Biochemist: The target is a Kazal-like domain-containing protein from Bacteroidota, possibly just one domain of it. The binder is an antibody Fv, numbered sequentially along each chain.

Target: MKKISAVFILLSIITFSSCSKYKNDGCIDEKRIKENAPCNKMLLPVCGCNGKTYGNACVAENAGVLSWKEGKCN

Starting design: VH: EVQLVESGGGLVQPKGSLKLSCAASGFTFSKYSMNWVRQAPGKGLEWVARIAKYRKDYATYYADSVKDRFTISRDDSQSMLYLQMNNLKTEDTAMYYCVRSEIVILLFGVTTALAYWGQGTLVTVSA VL: DIQMTQSTSSLSASLGDRVTISCRASQDIYDFLNWYQQKPDGTVKVLIYYADNLQSGVPSRFSGSGSGTDYSLTISNLEQEDIATYFCQQSFNNYPTFGGGTKLEIK

The predicted pose of the binder on its target:
Amino acid sequence: MKKISAVFILLSIITFSSCSKYKNDGCIDEKRIKENAPCNKMLLPVCGCNGKTYGNACVAENAGVLSWKEGKCN
Amino acid sequence: EVQLVESGGGLVQPKGSLKLSCAASGFTFSKYSMNWVRQAPGKGLEWVARIAKYRKDYATYYADSVKDRFTISRDDSQSMLYLQMNNLKTEDTAMYYCVRSEIVILLFGVTTALAYWGQGTLVTVSA
Amino acid sequence: DIQMTQSTSSLSASLGDRVTISCRASQDIYDFLNWYQQKPDGTVKVLIYYADNLQSGVPSRFSGSGSGTDYSLTISNLEQEDIATYFCQQSFNNYPTFGGGTKLEIK
């Protein structure tokens, strides 16, 4: 079972996907950006559809990110 | 190379008018909110006005000290920011800076900063 | 308006010193606090965003701290190039306001 079963979980992380700059036309809605809205500082990372890790969902939402997954990006 | 070059400063009498300009280059002007910040001689910094970017519908904001006397505007096709100053007072004497806002995305917050500053243009309001 | 107070308008220190500049807001600003440096020639740059996040290219001897209404800028190992006036500025609402500034001089 070498690495076959591990492939689906880590191949996403082993890639050199650098979190690019926070801009992705299909991921960010600039009208939803809330610059000055407080978020709690609880570390519950999410990975935005733009490949950027946010400290929690509140930050992703305030950054105008339309969708994300639980856990940090790889 | 973000560059912001202010012009239009000078000597003006009280109750007079003056229009400042800021020529922007090195970035896509329409994608950024723009500001005027001033500094009276020997004093601190005072934010004056902001005009939001195209995607924020060019919303404008003014400090109470200049509201109803000053009008901020922009021309994205020419990459120009303007400040129309009417009914000028001696306390409006200051160096006026053109400033580009940044949205900064951090691990635990989204904030703004006044990140890129021009060299300023001097306005003197004196009898 | 949110008032920002820097109680020390002028500060003298020696090279190599650790210097702390204080800033107080008239209400909670939830860490929406930036620090700016104005050199003697008038040029202005942002040092710190959101209370404690260092701008790219700013030396690591600069740091920010604080929360609520009380914030500080610390310069460790003071250098000659740090002669400047330092301003805090709240970014909590659409009407930013600056502190009065703290002028730092080297003895």

Where does it sit?

Structural biologist: Mostly on loops, spanning E30 to L43, and on a neighboring patch from K52 to A63. Heavy-chain CDR-H2 meets E30 and K31, CDR-H3 lays hydrophobic side chains across both regions, and the light chain covers N36, A37, P38 and K41. Every structure and binding change here is computed, with nothing measured.

Biochemist: The first step is light-chain Y50F, where the CDR-L2 tyrosine grazes target K41. Is the variant worse at binding than the starting design?

Structural biologist: No, they're predicted to be comparable. Phenylalanine grazes K41 too, so the hydroxyl seems to add little. Tyrosine stays.

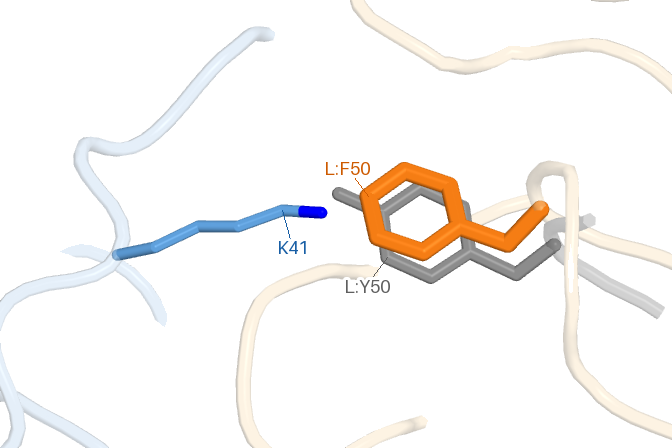
Light-chain Y50F beside target K41, with the old side chain gray, the new one orange and target residues blue. Throughout, dashed lines are the polar contacts of just the one model drawn; the description keeps to bonds found in a majority of the models.

Biochemist: Heavy-chain L107, in CDR-H3, rests against target G55 and shares a backbone hydrogen bond with it. Does L107F compromise binding?

Structural biologist: No, it's a predicted improvement, and it is carried forward. Phenylalanine keeps both interactions and also reaches target L43 and Y54. The pose shifts, and heavy-chain I103 leaves target E35. Glycine has no side chain, so it probably leaves room for a flat ring to cover the surrounding hydrophobic surface.

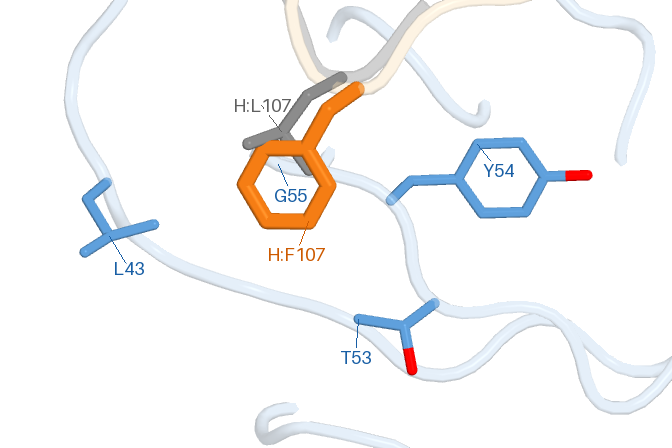
Heavy-chain L107F near target L43, T53, Y54 and G55, with the old binder laid onto the new pose.

Biochemist: Light-chain Y50 now lies against target K41. Is Y50R deleterious to binding?

Structural biologist: Yes, strongly so in the prediction, and it is discarded. Arginine finds no steady contact, and heavy-chain I103 replaces V110 against target E35. A ring can lie along a lysine's carbon chain, whereas another positive charge is probably repelled.

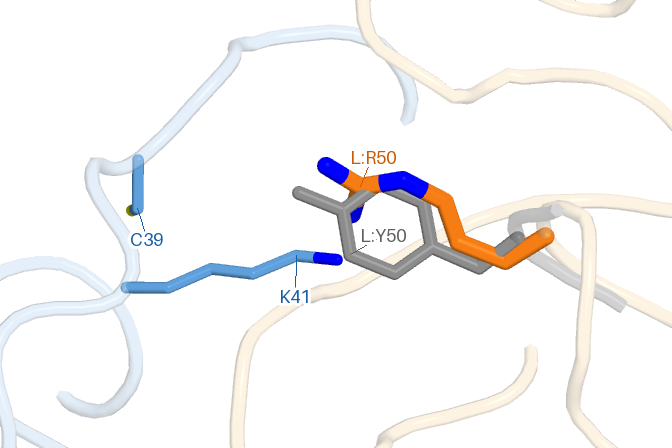
Light-chain Y50R with target C39 and K41.

Biochemist: Light-chain Y49 is a framework residue with no stable target contact. Is the Y49F variant worse than the best design so far?

Structural biologist: No, their computed binding is comparable. Phenylalanine makes no lasting contact either, so Y49 stays.

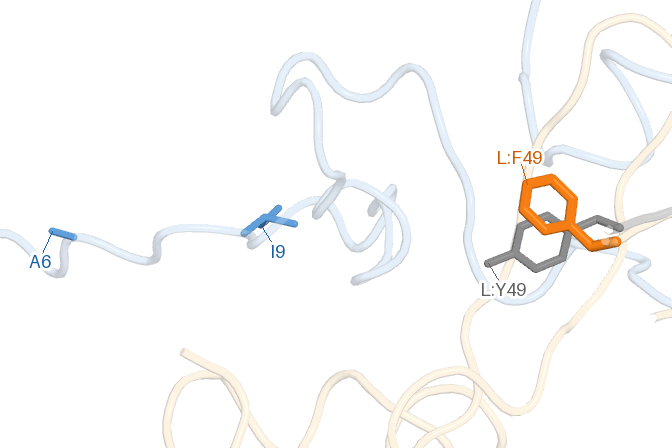
Light-chain Y49F with target A6 and I9.

Biochemist: Next is heavy-chain G109N/light-chain S56T. The CDR-H3 glycine brushes target V59, and the CDR-L2 serine has no steady partner. Does the pair compromise binding?

Structural biologist: Yes, it's predicted to, so neither is kept. Asparagine skims target A37, P38, C39 and V59, while threonine stays unengaged. The pose shifts: heavy-chain V110, T111 and T112 gain hydrogen bonds to target N36, and heavy-chain I103 loses target I33. The loop may need glycine's small size or flexibility, but the replacements aren't separated.

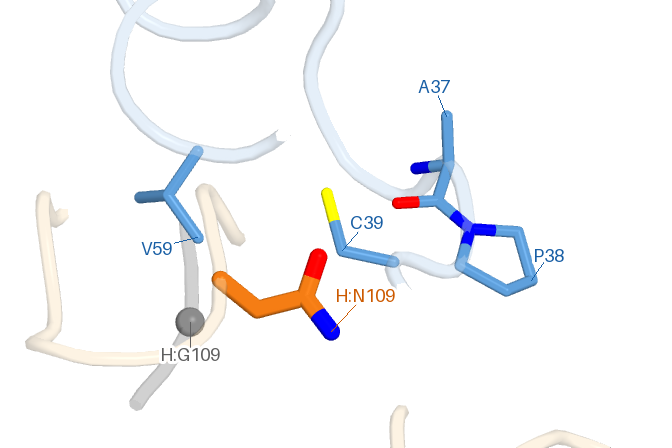
Heavy-chain G109N near target A37, P38, C39 and V59, with the old binder laid onto the new pose.

Biochemist: Heavy-chain K53 forms a salt bridge with target E30, and heavy-chain F108 covers target K41, L43 and G55. Is K53R/F108S deleterious?

Structural biologist: No, it is computed to be neutral, and we keep the previous design. Arginine pairs with target E35 instead, and serine only brushes V59. Heavy-chain K56 gains a hydrogen bond to the backbone of target K31, while heavy-chain D57 loses its salt bridge to K31 and I105 leaves target Y54. Gains may offset losses, so this doesn't show that the ring is dispensable.

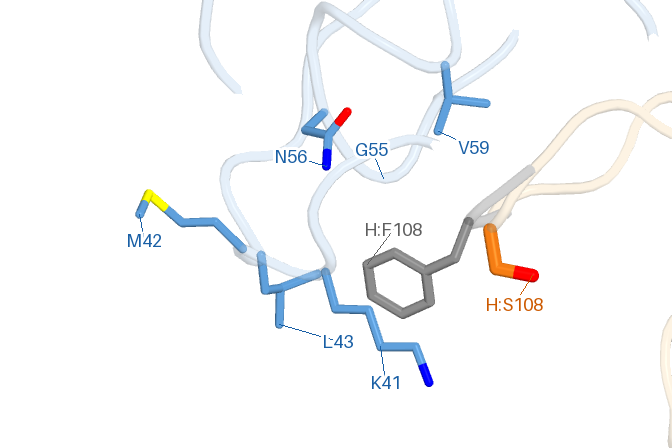
Heavy-chain F108S with target K41, M42, L43, G55, N56 and V59.

Biochemist: Heavy-chain R55 leans on target E30, and heavy-chain F107 covers target L43, Y54 and G55. Is the R55H/F107N variant worse at binding?

Structural biologist: Yes, far worse by prediction, and it is dropped. Histidine still leans on E30. Asparagine keeps the backbone hydrogen bond to G55 but loses the ring's packing. A small polar group probably suits that patch poorly, although losing arginine's charge beside E30 may also contribute.

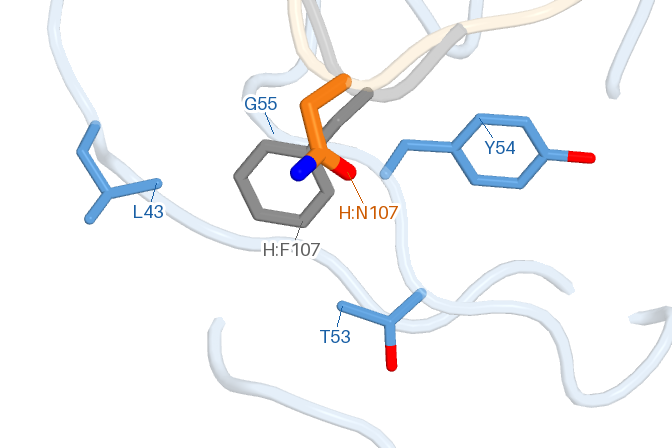
Heavy-chain F107N with target L43, T53, Y54 and G55.

Biochemist: In CDR-H3, I103 sits against target I33 and L106 just reaches target V59. Does heavy-chain I103V/L106D compromise binding?

Structural biologist: Yes, the predicted loss is large, so both are rejected. Valine contacts target E35 instead, and aspartate still just reaches V59. The pose moves, costing heavy-chain K53 its salt bridge to E30 and V110 its contact with E35. A charge beside hydrophobic V59 could be costly, as could the shorter side chain at 103.

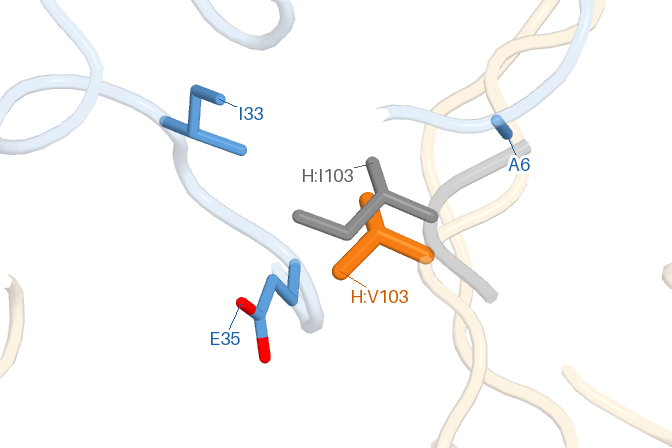
Heavy-chain I103V with target A6, I33 and E35.

Biochemist: Back to heavy-chain F107, on target L43, Y54 and G55. Is F107W deleterious?

Structural biologist: Yes, the model finds it deleterious, and phenylalanine stays. Tryptophan keeps those contacts and the backbone hydrogen bond, adding target P45 and T53, but heavy-chain F108 loses G55. The larger ring may crowd its neighbor, so touching more of the target need not help.

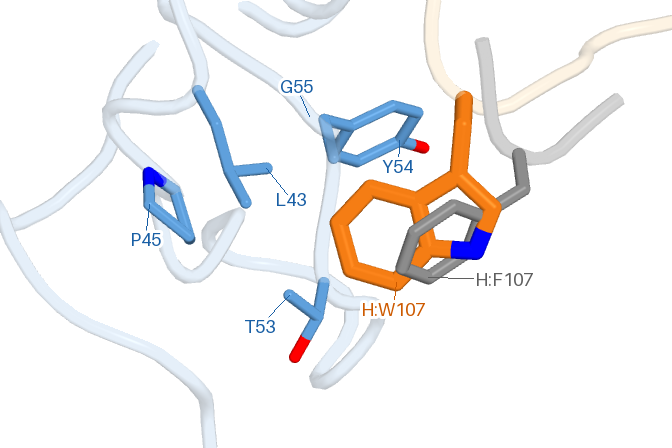
Heavy-chain F107W near target L43, P45, T53, Y54 and G55, with the old binder laid onto the new pose.

Biochemist: Now heavy-chain F108Y/light-chain Q55I. The phenylalanine contacts target K41, L43 and G55, and the CDR-L2 glutamine has no regular partner. Is this variant worse?

Structural biologist: Yes, it's predicted to be worse, and isn't kept. Tyrosine retains only K41, and isoleucine makes no steady contact. The hydroxyl may fit poorly near L43 and G55, though the light-chain replacement could share the blame.

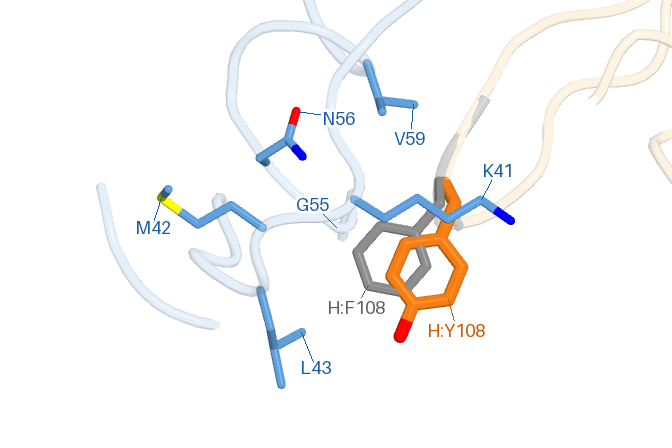
Heavy-chain F108Y with target K41, M42, L43, G55, N56 and V59.

Biochemist: Heavy-chain Y116, at the end of CDR-H3, has no lasting contact with the target. Does Y116M compromise binding?

Structural biologist: No, it's expected to match the best design so far, which stands. Methionine is similarly unengaged. The salt bridge between heavy-chain D57 and target K31 disappears, apparently at little cost.

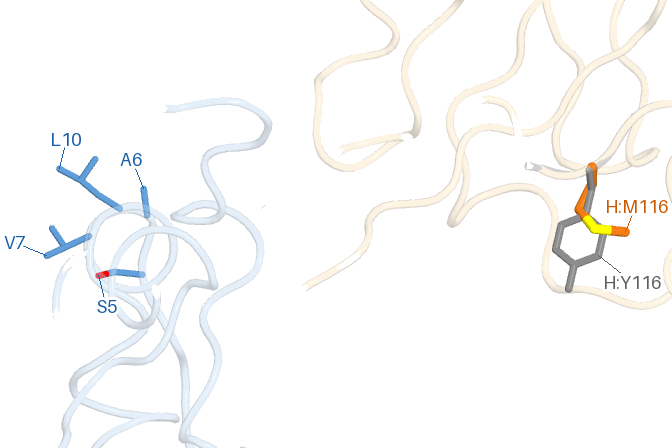
Heavy-chain Y116M with target S5, A6, V7 and L10.

Biochemist: Light-chain N93, in CDR-L3, lightly touches target N36. Is N93Y deleterious?

Structural biologist: No, it is predicted to be advantageous, and joins the design. Tyrosine itself has no steady contact, but heavy-chain V110, T111 and T112 gain hydrogen bonds to N36. Removing the asparagine may let CDR-H3 settle around N36. Those bonds also appeared with G109N/S56T, though, so they don't guarantee a gain.

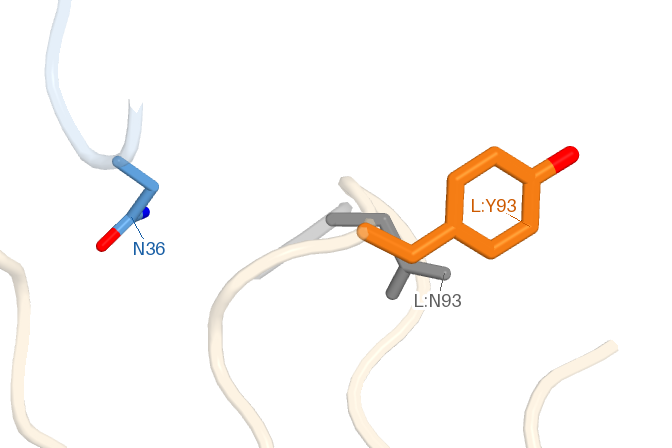
Light-chain N93Y with target N36.

Biochemist: Light-chain Q55 has no stable target contact. Is the Q55H variant worse than the best design so far?

Structural biologist: No, the predictions are comparable. Histidine is also away from the target, and glutamine stays.

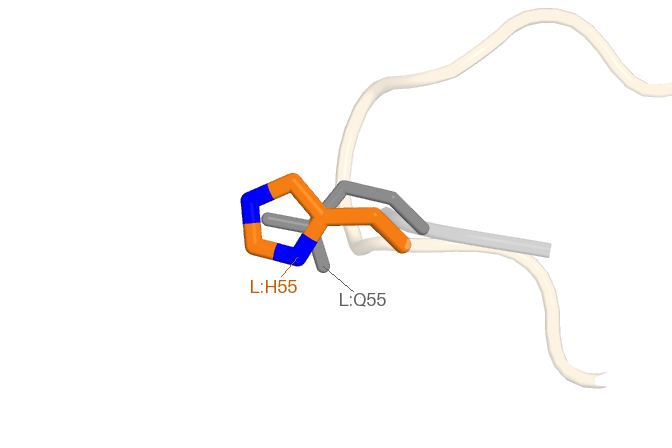
Light-chain Q55H, with no target residue close enough to draw.

Biochemist: Heavy-chain F107 now lies on target L43, T53, Y54 and G55. Does F107V compromise binding?

Structural biologist: Yes, in the model it does, so F107 remains. Valine preserves only the backbone hydrogen bond to G55. Heavy-chain F108 also loses G55, and I103 replaces V110 against target E35. Valine is hydrophobic but probably too short to span the patch.

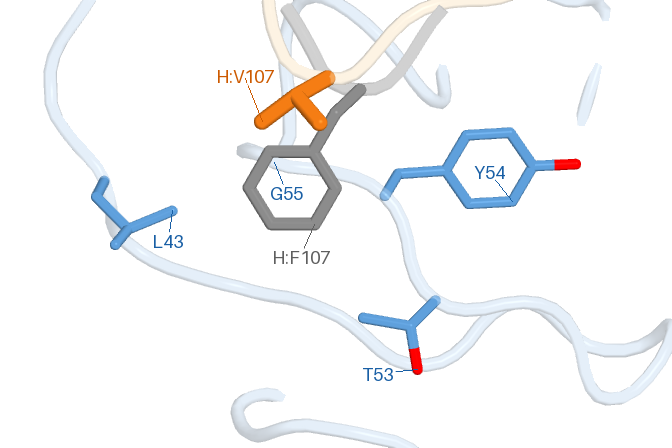
Heavy-chain F107V with target L43, T53, Y54 and G55.

Biochemist: Neither heavy-chain V104, in CDR-H3, nor light-chain Y93 holds a steady target contact. Is heavy-chain V104Y/light-chain Y93G deleterious?

Structural biologist: No, it is computed to be advantageous, and both are carried forward. Neither new residue engages the target. Heavy-chain I103 takes over target E35 from V110, and I105 leaves target Y54. These contacts don't explain the gain, and neither replacement can be credited alone. Evidently position 93 doesn't require tyrosine here.

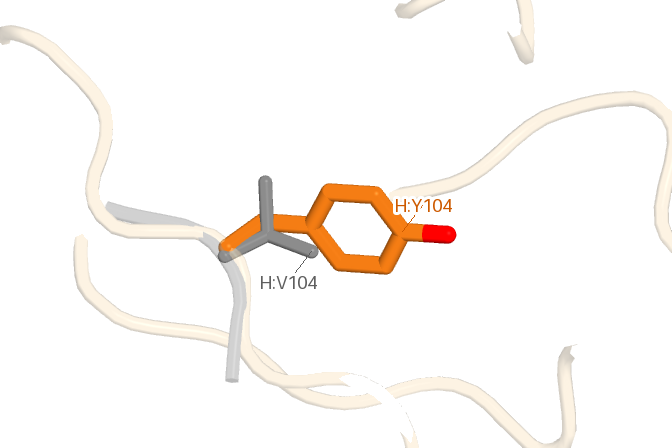
Heavy-chain V104Y, with no target residue close enough to draw.

Biochemist: Light-chain F32, in CDR-L1, presses against target N36, A37 and P38. Is the F32Y variant worse at binding?

Structural biologist: Yes, predicted to be worse, so phenylalanine is retained. Tyrosine keeps those contacts and adds a hydrogen bond to the backbone of A37. That bond may not repay the cost of stripping water from the hydroxyl.

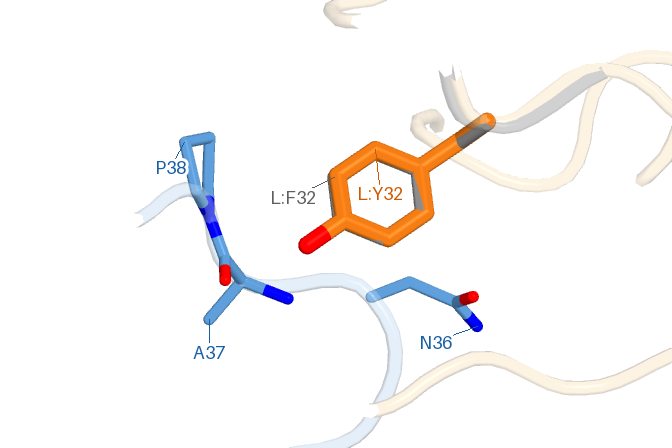
Light-chain F32Y near target N36, A37 and P38, with the old binder laid onto the new pose.

Biochemist: Which design is best overall?

Structural biologist: The one with heavy-chain V104Y/L107F and light-chain N93G. It is predicted to bind far better than the start, with a confidently modelled interface.

Its sequence is: VH: EVQLVESGGGLVQPKGSLKLSCAASGFTFSKYSMNWVRQAPGKGLEWVARIAKYRKDYATYYADSVKDRFTISRDDSQSMLYLQMNNLKTEDTAMYYCVRSEIYILFFGVTTALAYWGQGTLVTVSA VL: DIQMTQSTSSLSASLGDRVTISCRASQDIYDFLNWYQQKPDGTVKVLIYYADNLQSGVPSRFSGSGSGTDYSLTISNLEQEDIATYFCQQSFGNYPTFGGGTKLEIK

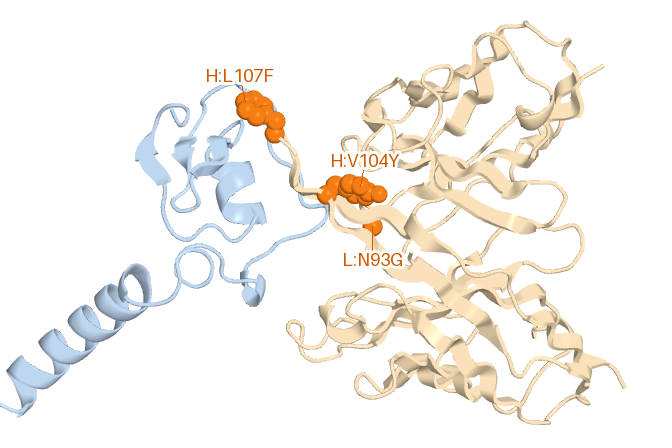
The final complex, with the target pale blue, the binder pale orange and side chains that differ from the start as orange spheres.

Biochemist: What does this target want from a binder?

Structural biologist: The predictions favor phenylalanine at heavy-chain 107, covering target L43, Y54 and G55 above a backbone hydrogen bond. Leucine, valine and tryptophan all do less well. Beside it, heavy-chain F108 covers K41, L43 and G55, while V110, T111 and T112 hydrogen-bond to target N36, joined by light-chain S91.

On the light chain, the favored design sets aromatic Y30, F32 and F92 around target P38, with Y50 and acidic D31 at K41. On the heavy chain, basic K53 and R55 face target E30 and acidic D57 faces K31, though that last pairing seems expendable. Heavy-chain Y104 and light-chain G93 help as a pair, presumably indirectly.

The predictions argue against arginine at light-chain 50 and an added hydroxyl at light-chain 32. With less certainty, since each came with another replacement, they also discourage asparagine at heavy-chain 107 or 109, aspartate at 106 and tyrosine at 108.